Notebook: a nanobody against an HTH araC/xylS-type domain-containing protein from Pseudomonas aeruginosa

Target, the HTH araC/xylS-type domain-containing protein (possibly one domain of it): MHLTVRTLRRRLDDEGSSYRLLLDEVRQALAEELLATGAIRLEEIAERLGYGEVSNFSHAFRRWKGMTPRQYRQRRRLDAMS

Starting binder, a nanobody numbered sequentially along the chain: QVQLVESGGGLVQAGGSLRLSCAASGITSSIIVMAWYRQDPGKQRALVARITSSGSTEYDDSVKGRFTISRDNAKNTVHLQMNSLKPEDTAVYYCNALSYIRFERYWGQGTQVTVSS

Structure prediction before any mutation:
Amino acid sequence: MHLTVRTLRRRLDDEGSSYRLLLDEVRQALAEELLATGAIRLEEIAERLGYGEVSNFSHAFRRWKGMTPRQYRQRRRLDAMS
Amino acid sequence: QVQLVESGGGLVQAGGSLRLSCAASGITSSIIVMAWYRQDPGKQRALVARITSSGSTEYDDSVKGRFTISRDNAKNTVHLQMNSLKPEDTAVYYCNALSYIRFERYWGQGTQVTVSS
Repeated sequence: MHLTVRTLRRRLDDEGSSYRLLLDEVRQALAEELLATGAIRLEEIAERLGYGEVSNFSHAFRRWKGMTPRQYRQRRRLDAMS
Repeated sequence: QVQLVESGGGLVQAGGSLRLSCAASGITSSIIVMAWYRQDPGKQRALVARITSSGSTEYDDSVKGRFTISRDNAKNTVHLQMNSLKPEDTAVYYCNALSYIRFERYWGQGTQVTVSS
């Protein structure tokens, strides 16, 4: 799953601010799914979600979930082992 | 393009349990999140619980430990097990689905849950 910068910009330009809120929710859900696989590097996840750098993705994820993507992945791995 | 059909609401005494179900039909392969919202009279709908296709869950603090959301991916169905019900849980409960391809939300018609003391 890849969200390109051009596709995201076109949708935001066409549909306005309510679309931005929906996009953030979709990005959050996709991040949770990709982190749960355990195999995909954070840099690749950031790219697939349309972030230019992993630091931007990490900042957004902390806002959404209250923890870093790395912490979330570790917590999901521990839950799966129990 | 996605239709949601809820069931399982009703009247129950405090301390009791109900199980809400919601079946999704139509073009469901792009649904990434299914959720339950509640609506009190004169208020906006509020998230109760959500679950992703991989099973990641979130709950409102007021229902943690009492409610459990689960998802049957084979049947495109989400459930909300509501235990230890309180009169404060009385509301209309709505099923919700979020598509990552269409960037759209879909809503069910709502099901009434009434908890008597």

Every structure and every outcome below was computed; no binding was measured in an assay.

1. The first variant carried p.Tyr100His in CDR3. It is expected to reduce affinity, so the starting sequence remained the parent sequence. Tyr100 of the binder had lain against the target's Met1 and Leu30, and His100 still did. Elsewhere, the binder's Ser54 lost a side-chain hydrogen bond to target Glu33, and Ser56 exchanged its bond to Tyr72 for one to Glu32. A likely reason is that histidine, smaller and more polar than tyrosine, suits these nonpolar neighbors less well.

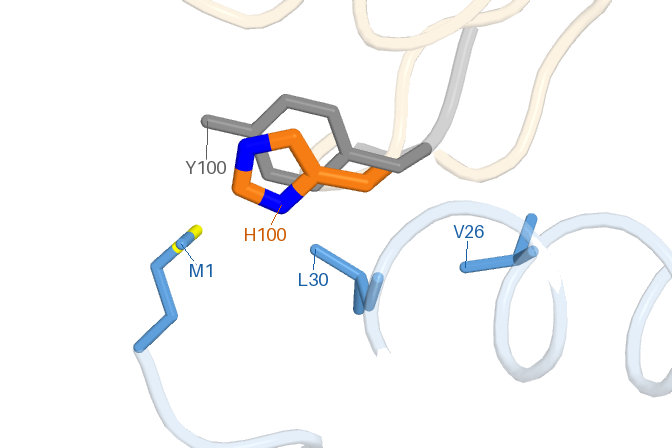
Close-up of p.Tyr100His, with the old side chain gray, the new one orange and target residues Met1, Val26 and Leu30 blue. These views use one predicted model apiece and draw its polar contacts as dashes; some don't hold up in repeat predictions, and the text doesn't count them.

2. The next variant combined p.Ser56Asn and p.Glu58Met, both in CDR2. It was far inferior by the score, and the parent sequence stayed unchanged. Ser56 had touched the target's Glu32 and hydrogen-bonded to Tyr72. Glu58 had bonded to Gln28 and formed a salt bridge with Lys65, although it also sat near the like-charged Glu32. The new side chains could not be placed reliably. Methionine cannot replace a salt bridge, which may have contributed, but the two changes were not separated.

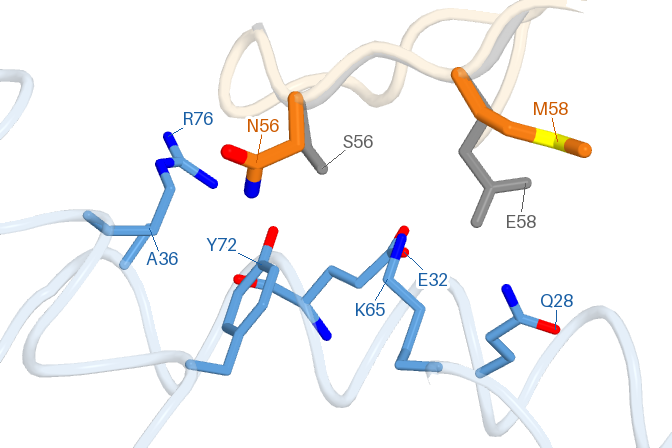
Close-up of p.Ser56Asn and p.Glu58Met laid onto the earlier design's pose, with target residues Gln28, Glu32, Ala36, Lys65, Tyr72 and Arg76.

3. In CDR3, p.Leu98Glu was tried with p.Ile101Val. The pair is expected to reduce affinity greatly, and neither change was kept. Leu98 had rested against the target's Leu22, Glu25 and Val26, whereas Ile101 had no steady contact. The variant's own pose was uncertain. Placing a negative glutamate where leucine had met two nonpolar residues and the negative Glu25 is a plausible cause, though the pair was only tested together.

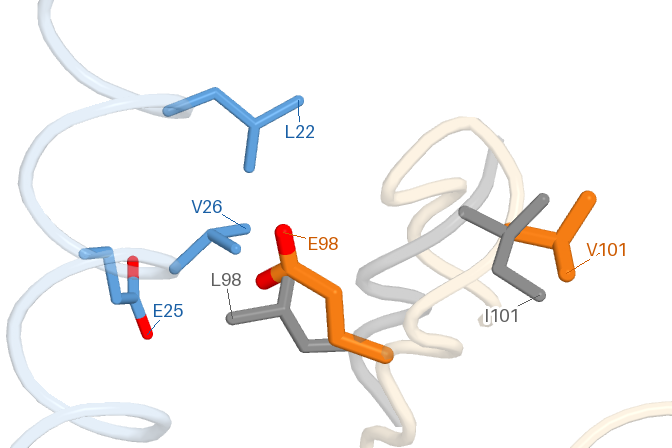
Close-up of p.Leu98Glu and p.Ile101Val laid onto the earlier design's pose, with target residues Leu22, Glu25 and Val26.

4. The single change p.Glu58Ile returned to CDR2. This variant was inferior by the score, and Glu58 was retained. In the parent sequence, Glu58 bonded to the target's Gln28 and paired with Lys65. Isoleucine can do neither through its side chain, which probably outweighed any relief from removing a negative charge near Glu32. Its modeled position was not dependable.

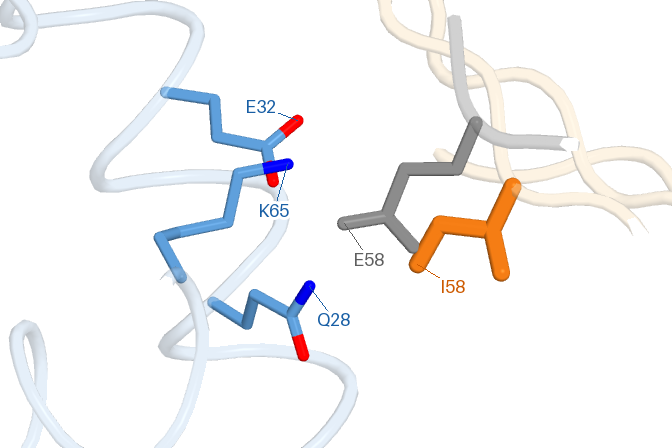
Close-up of p.Glu58Ile, with target residues Gln28, Glu32 and Lys65.

5. p.Phe103His altered the CDR3 residue facing the target's Leu3, Tyr19, Leu23 and Val26. It is expected to reduce affinity and was not carried forward. His103 kept contact with Leu3 and Tyr19, reached Leu22 and gained a hydrogen bond to Tyr19. That bond evidently did not compensate; the more polar ring may fit a largely nonpolar site less well. Binder Arg50 also shifted its salt bridge from target Glu32 to Glu25.

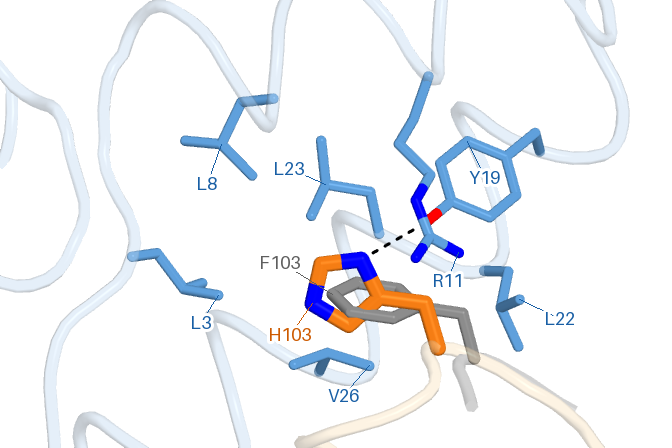
Close-up of p.Phe103His, with target residues Leu3, Leu8, Arg11, Tyr19, Leu22, Leu23 and Val26.

6. Four changes came together: p.Ile32Leu in CDR1, p.Arg50His and p.Thr52Arg in CDR2, and p.Arg105Lys in CDR3. The variant was far inferior by the score, leaving the parent sequence as before. Ile32 had lain against the target's Ala29, Leu30 and Glu33; Arg50 had paired with Glu32, Thr52 had bonded to Glu33, and Arg105 had paired with Glu25. No replacement could be positioned with assurance. So many contact residues changed at once that the loss cannot be assigned to any one.

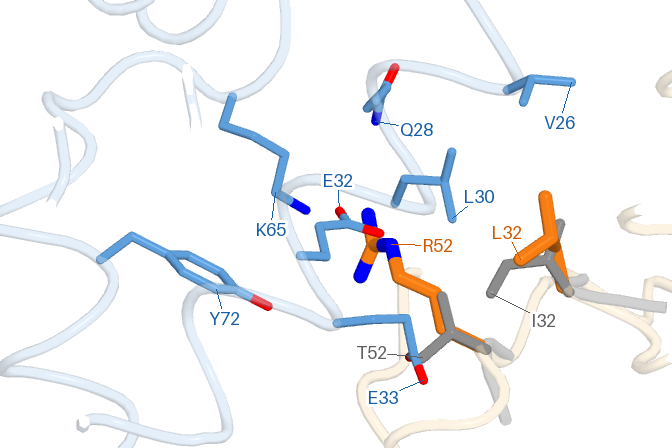
Close-up of p.Ile32Leu and p.Thr52Arg laid onto the earlier design's pose, with target residues Val26, Gln28, Leu30, Glu32, Glu33, Lys65 and Tyr72.

7. Another four-part variant joined p.Arg50Ile and p.Ser53Tyr in CDR2 with p.Leu98Thr and p.Phe103Trp in CDR3. It is expected to reduce affinity greatly, and all four changes were dropped. Isoleucine removed the charge that had paired with target Glu32, and threonine offered less nonpolar surface than Leu98 had given Leu22 and Val26. Either could have hurt, as could the bulkier Tyr53 or Trp103; the uncertain pose does not distinguish them.

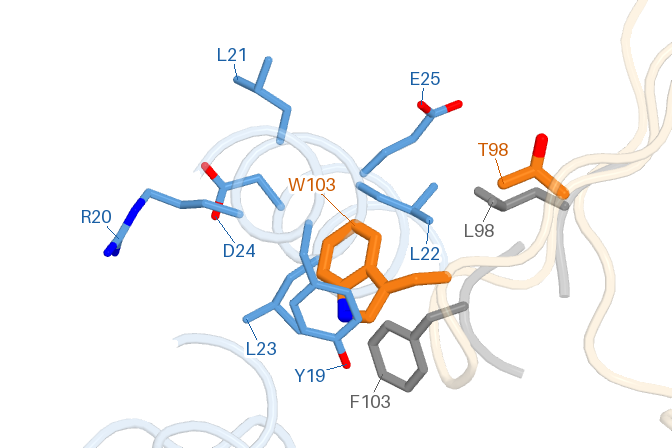
Close-up of p.Leu98Thr and p.Phe103Trp laid onto the earlier design's pose, with target residues Tyr19, Arg20, Leu21, Leu22, Leu23, Asp24 and Glu25.

8. p.Arg102Leu, in CDR3, is expected to leave affinity essentially unchanged, and Arg102 was kept. That arginine had only grazed the target's Arg11, and Leu102 made no lasting contact. Binder Phe103 additionally touched target Leu22. The small role of residue 102 at the interface fits the flat result.

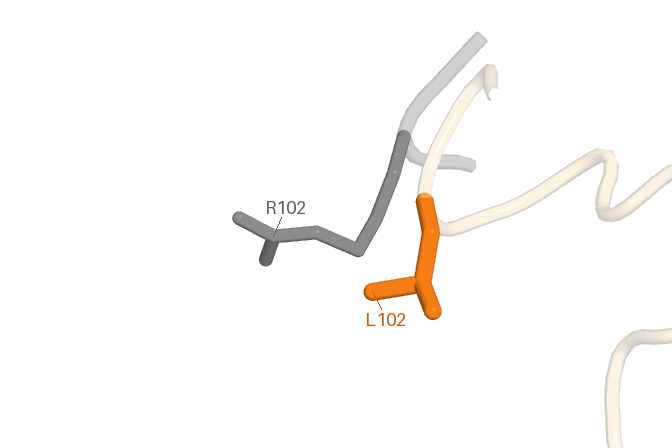
Close-up of p.Arg102Leu, with no target residue close enough to be drawn.

9. Next door to Tyr100, p.Ser99Ile was far inferior by the score, so Ser99 stayed. The original serine had only a glancing contact with the target's Val26, and the position of isoleucine was unclear. The contacts do not explain so large a predicted loss.

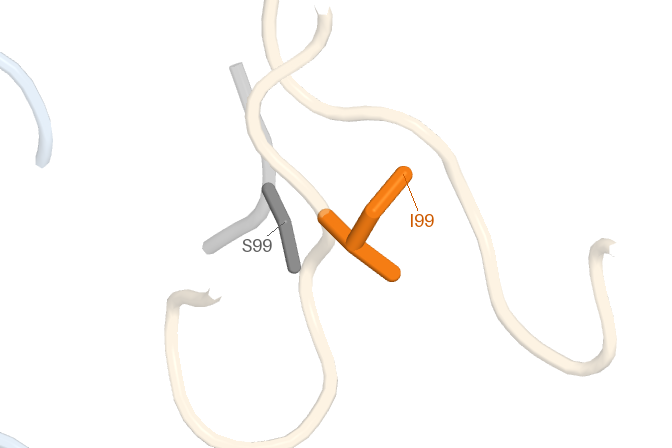
Close-up of p.Ser99Ile, with no target residue close enough to be drawn.

10. This variant joined p.Val33Ile in CDR1 to p.Ser54Asn, p.Ser56Arg and p.Glu58Asn in CDR2. It is expected to reduce affinity greatly, and the parent sequence was again retained. Val33 had made slight contact with the target's Ala29. Ser54 had bonded to Glu33 through both backbone and side chain, while Ser56 and Glu58 had engaged Glu32, Tyr72, Gln28 and Lys65. Disturbing several polar contacts together may explain the loss, but no single change can be blamed.

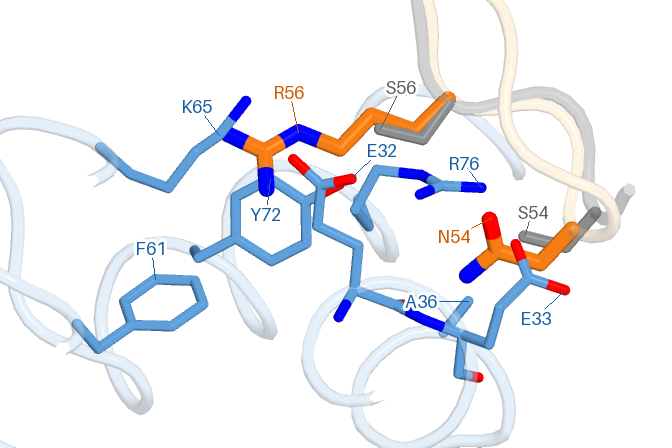
Close-up of p.Ser54Asn and p.Ser56Arg laid onto the earlier design's pose, with target residues Glu32, Glu33, Ala36, Phe61, Lys65, Tyr72 and Arg76.

11. p.Arg50Ser tested CDR2 residue 50 alone. The variant was far inferior by the score, and Arg50 remained. The arginine had formed a salt bridge with the target's Glu32 despite lying near the positive Lys65. Serine is short and uncharged, so loss of that ionic pairing is the likeliest reason, although the new pose was not settled.

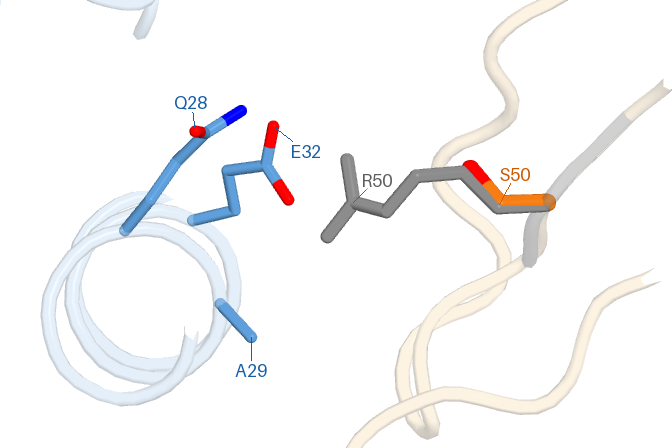
Close-up of p.Arg50Ser laid onto the earlier design's pose, with target residues Gln28, Ala29 and Glu32.

12. With p.Ser99Thr, the CDR3 residue kept its hydroxyl group but gained a methyl group. The change is expected to reduce affinity and was not adopted. Ser99 had hardly met the target's Val26, and Thr99 was not placed with confidence. As with the isoleucine variant, the contacts give no clear reason.

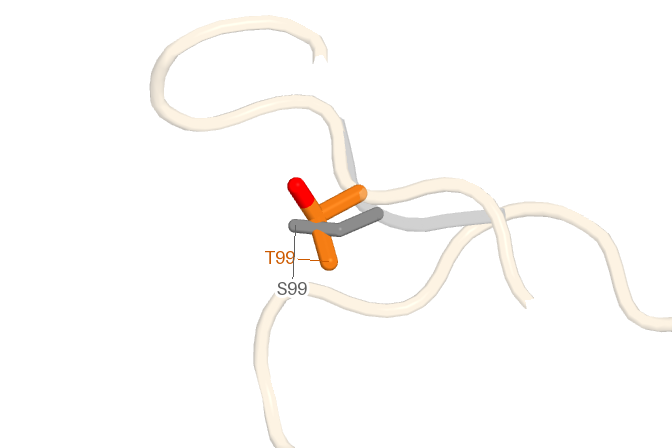
Close-up of p.Ser99Thr, with no target residue close enough to be drawn.

13. p.Gly55Asn gave a CDR2 glycine a polar side chain. It is expected to enhance affinity, and Asn55 was carried into the parent sequence. Gly55 had no steady contact, and Asn55 itself only skirted the target's Arg76. Nearby, however, binder Ser54 gained a hydrogen bond to Arg76 and Ser56 one to Glu32. The benefit may therefore come mainly through these neighbors.

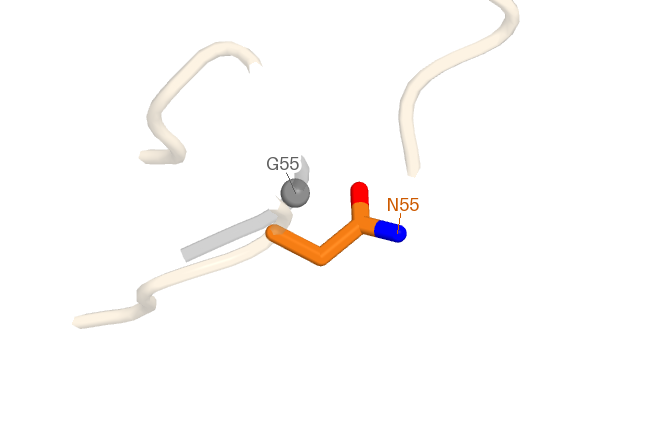
Close-up of p.Gly55Asn, with no target residue close enough to be drawn.

14. On the Asn55 background, p.Arg50Lys preserved the positive charge in CDR2. The variant was nevertheless inferior by the score, and Arg50 was kept. Lys50 paired with the target's Glu25 instead of Glu32. Binder Ser53 gained a bond to Glu33, but Thr52 and the Ser54 backbone lost theirs, and Ile32 moved off the same residue. Positive charge alone seems insufficient here.

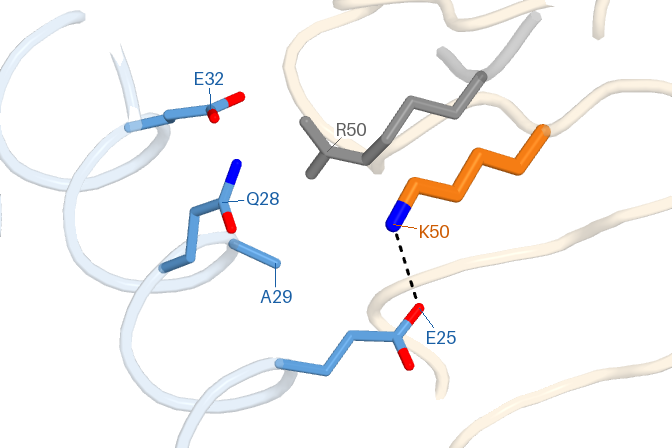
Close-up of p.Arg50Lys, with target residues Glu25, Gln28, Ala29 and Glu32.

15. p.Val33Asn in CDR1 was paired with p.Ser56Gly in CDR2. The pair is expected to reduce affinity, and both changes were left behind. Asn33 kept the slight contact with the target's Ala29. Ser56 had bonded to Glu32, Lys65 and Tyr72; Gly56 merely neared Arg76. Binder Arg50 also lost its salt bridge to Glu32. Loss of the serine hydroxyl is a reasonable explanation, but Asn33 may have contributed.

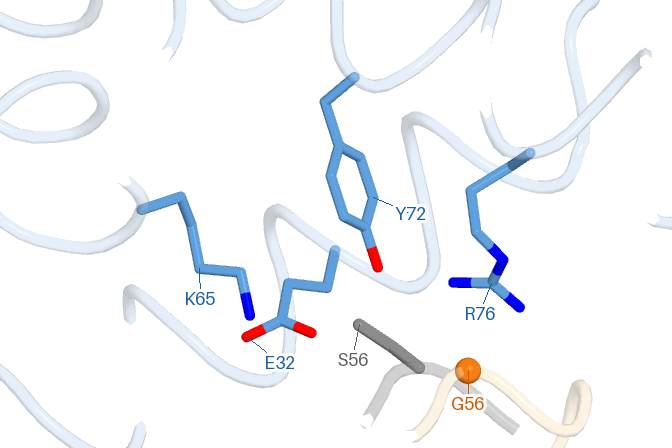
Close-up of p.Ser56Gly, with target residues Glu32, Lys65, Tyr72 and Arg76.

16. Two CDR3 changes, p.Ser99Asp and p.Phe103Leu, were made together. The variant was superior by the score, and both entered the parent sequence alongside Asn55. Asp99 had no steady target contact. Leu103 still met Val26 but gave up Phe103's contacts with Leu3, Tyr19 and Leu23, while binder Tyr100 left Met1. Fewer contacts accompanied a better prediction, so the listed interactions do not explain the gain.

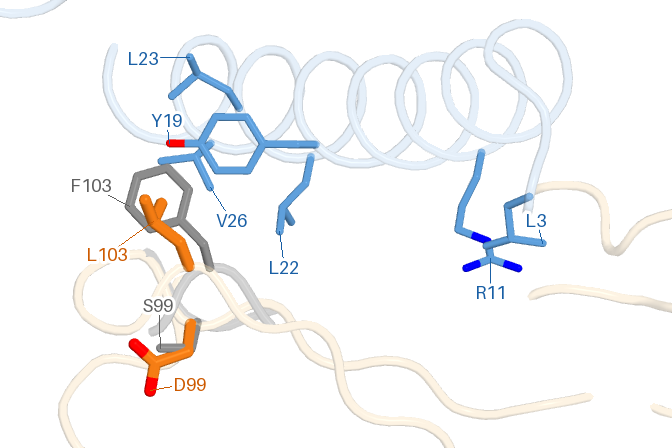
Close-up of p.Ser99Asp and p.Phe103Leu, with target residues Leu3, Arg11, Tyr19, Leu22, Leu23 and Val26.

17. The last variant united p.Ser53Leu and p.Glu58Ser in CDR2 with p.Glu104Thr and p.Arg105His in CDR3. It is expected to enhance affinity, and all four were carried forward. Leu53 and Thr104 kept the slight contacts of their predecessors with the target's Glu33 and Leu22. Ser58 bonded to Lys65 where Glu58 had bonded to Gln28, and His105 replaced a salt bridge to Glu25 with a hydrogen bond. Binder Thr52 also came against Glu33, and Tyr100 against Val26. Polar contact was thus retained in new forms, but the gain belongs to the group.

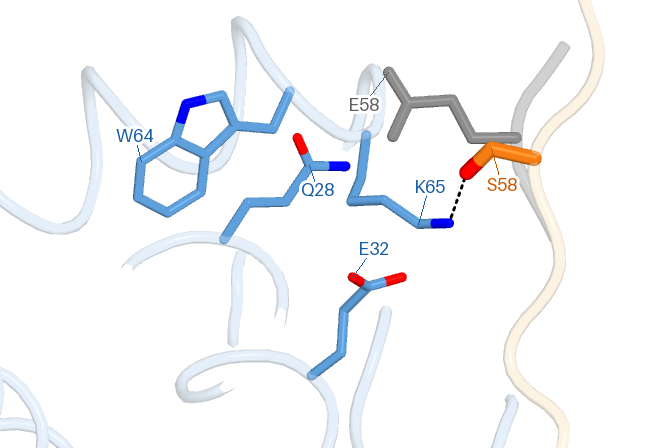
Close-up of p.Glu58Ser, with target residues Gln28, Glu32, Trp64 and Lys65.

This last variant was the best overall, with a predicted score far above that of the starting binder. It contains Leu53, Asn55, Ser58, Asp99, Leu103, Thr104 and His105.

Final binder: QVQLVESGGGLVQAGGSLRLSCAASGITSSIIVMAWYRQDPGKQRALVARITLSNSTSYDDSVKGRFTISRDNAKNTVHLQMNSLKPEDTAVYYCNALDYIRLTHYWGQGTQVTVSS

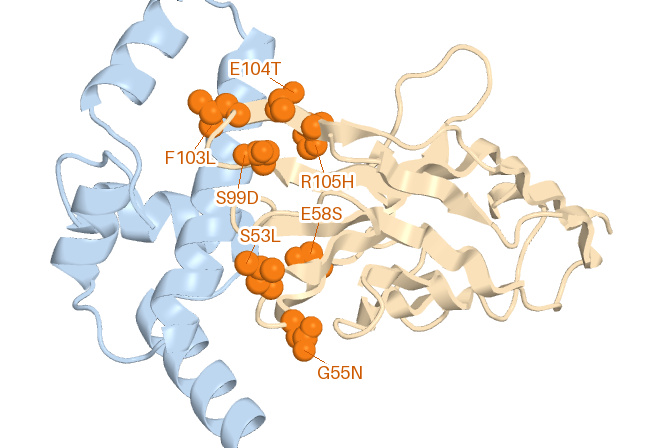
The whole final complex, with the target pale blue, the binder pale orange and the side chains that differ from the start shown as orange spheres.

What this target wants from a binder

The predictions favor a polar CDR2 facing the target's Glu32, Glu33, Lys65, Tyr72 and Arg76. Arginine at binder position 50 is the clearest requirement: serine and lysine each did worse alone, and the variants containing histidine or isoleucine there also failed. Small hydroxyl residues at 52, 54 and 56 supply hydrogen bonds in the final model; their replacements did poorly, though always alongside other changes. Asparagine at 55 helped by itself. At 58, isoleucine was unfavorable alone, while serine was accepted within a successful group.

CDR1 and CDR3 supply the nonpolar part. Ile32 lies against Met1, Ala29, Leu30 and Glu33, and Leu98 meets Glu25 and Val26. Tyrosine was preferred to histidine at 100. At 103 a nonpolar side chain seems suitable: histidine did worse alone, leucine succeeded with Asp99, and tryptophan was only tried in a failed group. Near Glu25, histidine at 105 was accepted within a group, so a full positive charge may not be essential there.

The predictions advise against removing Arg50, placing isoleucine at 58, or putting isoleucine or threonine at 99. A negative charge at 98, close to Glu25, also looks risky, though it was tested only with a second change. Contact number alone is a poor guide, since one improved variant made fewer contacts than its parent.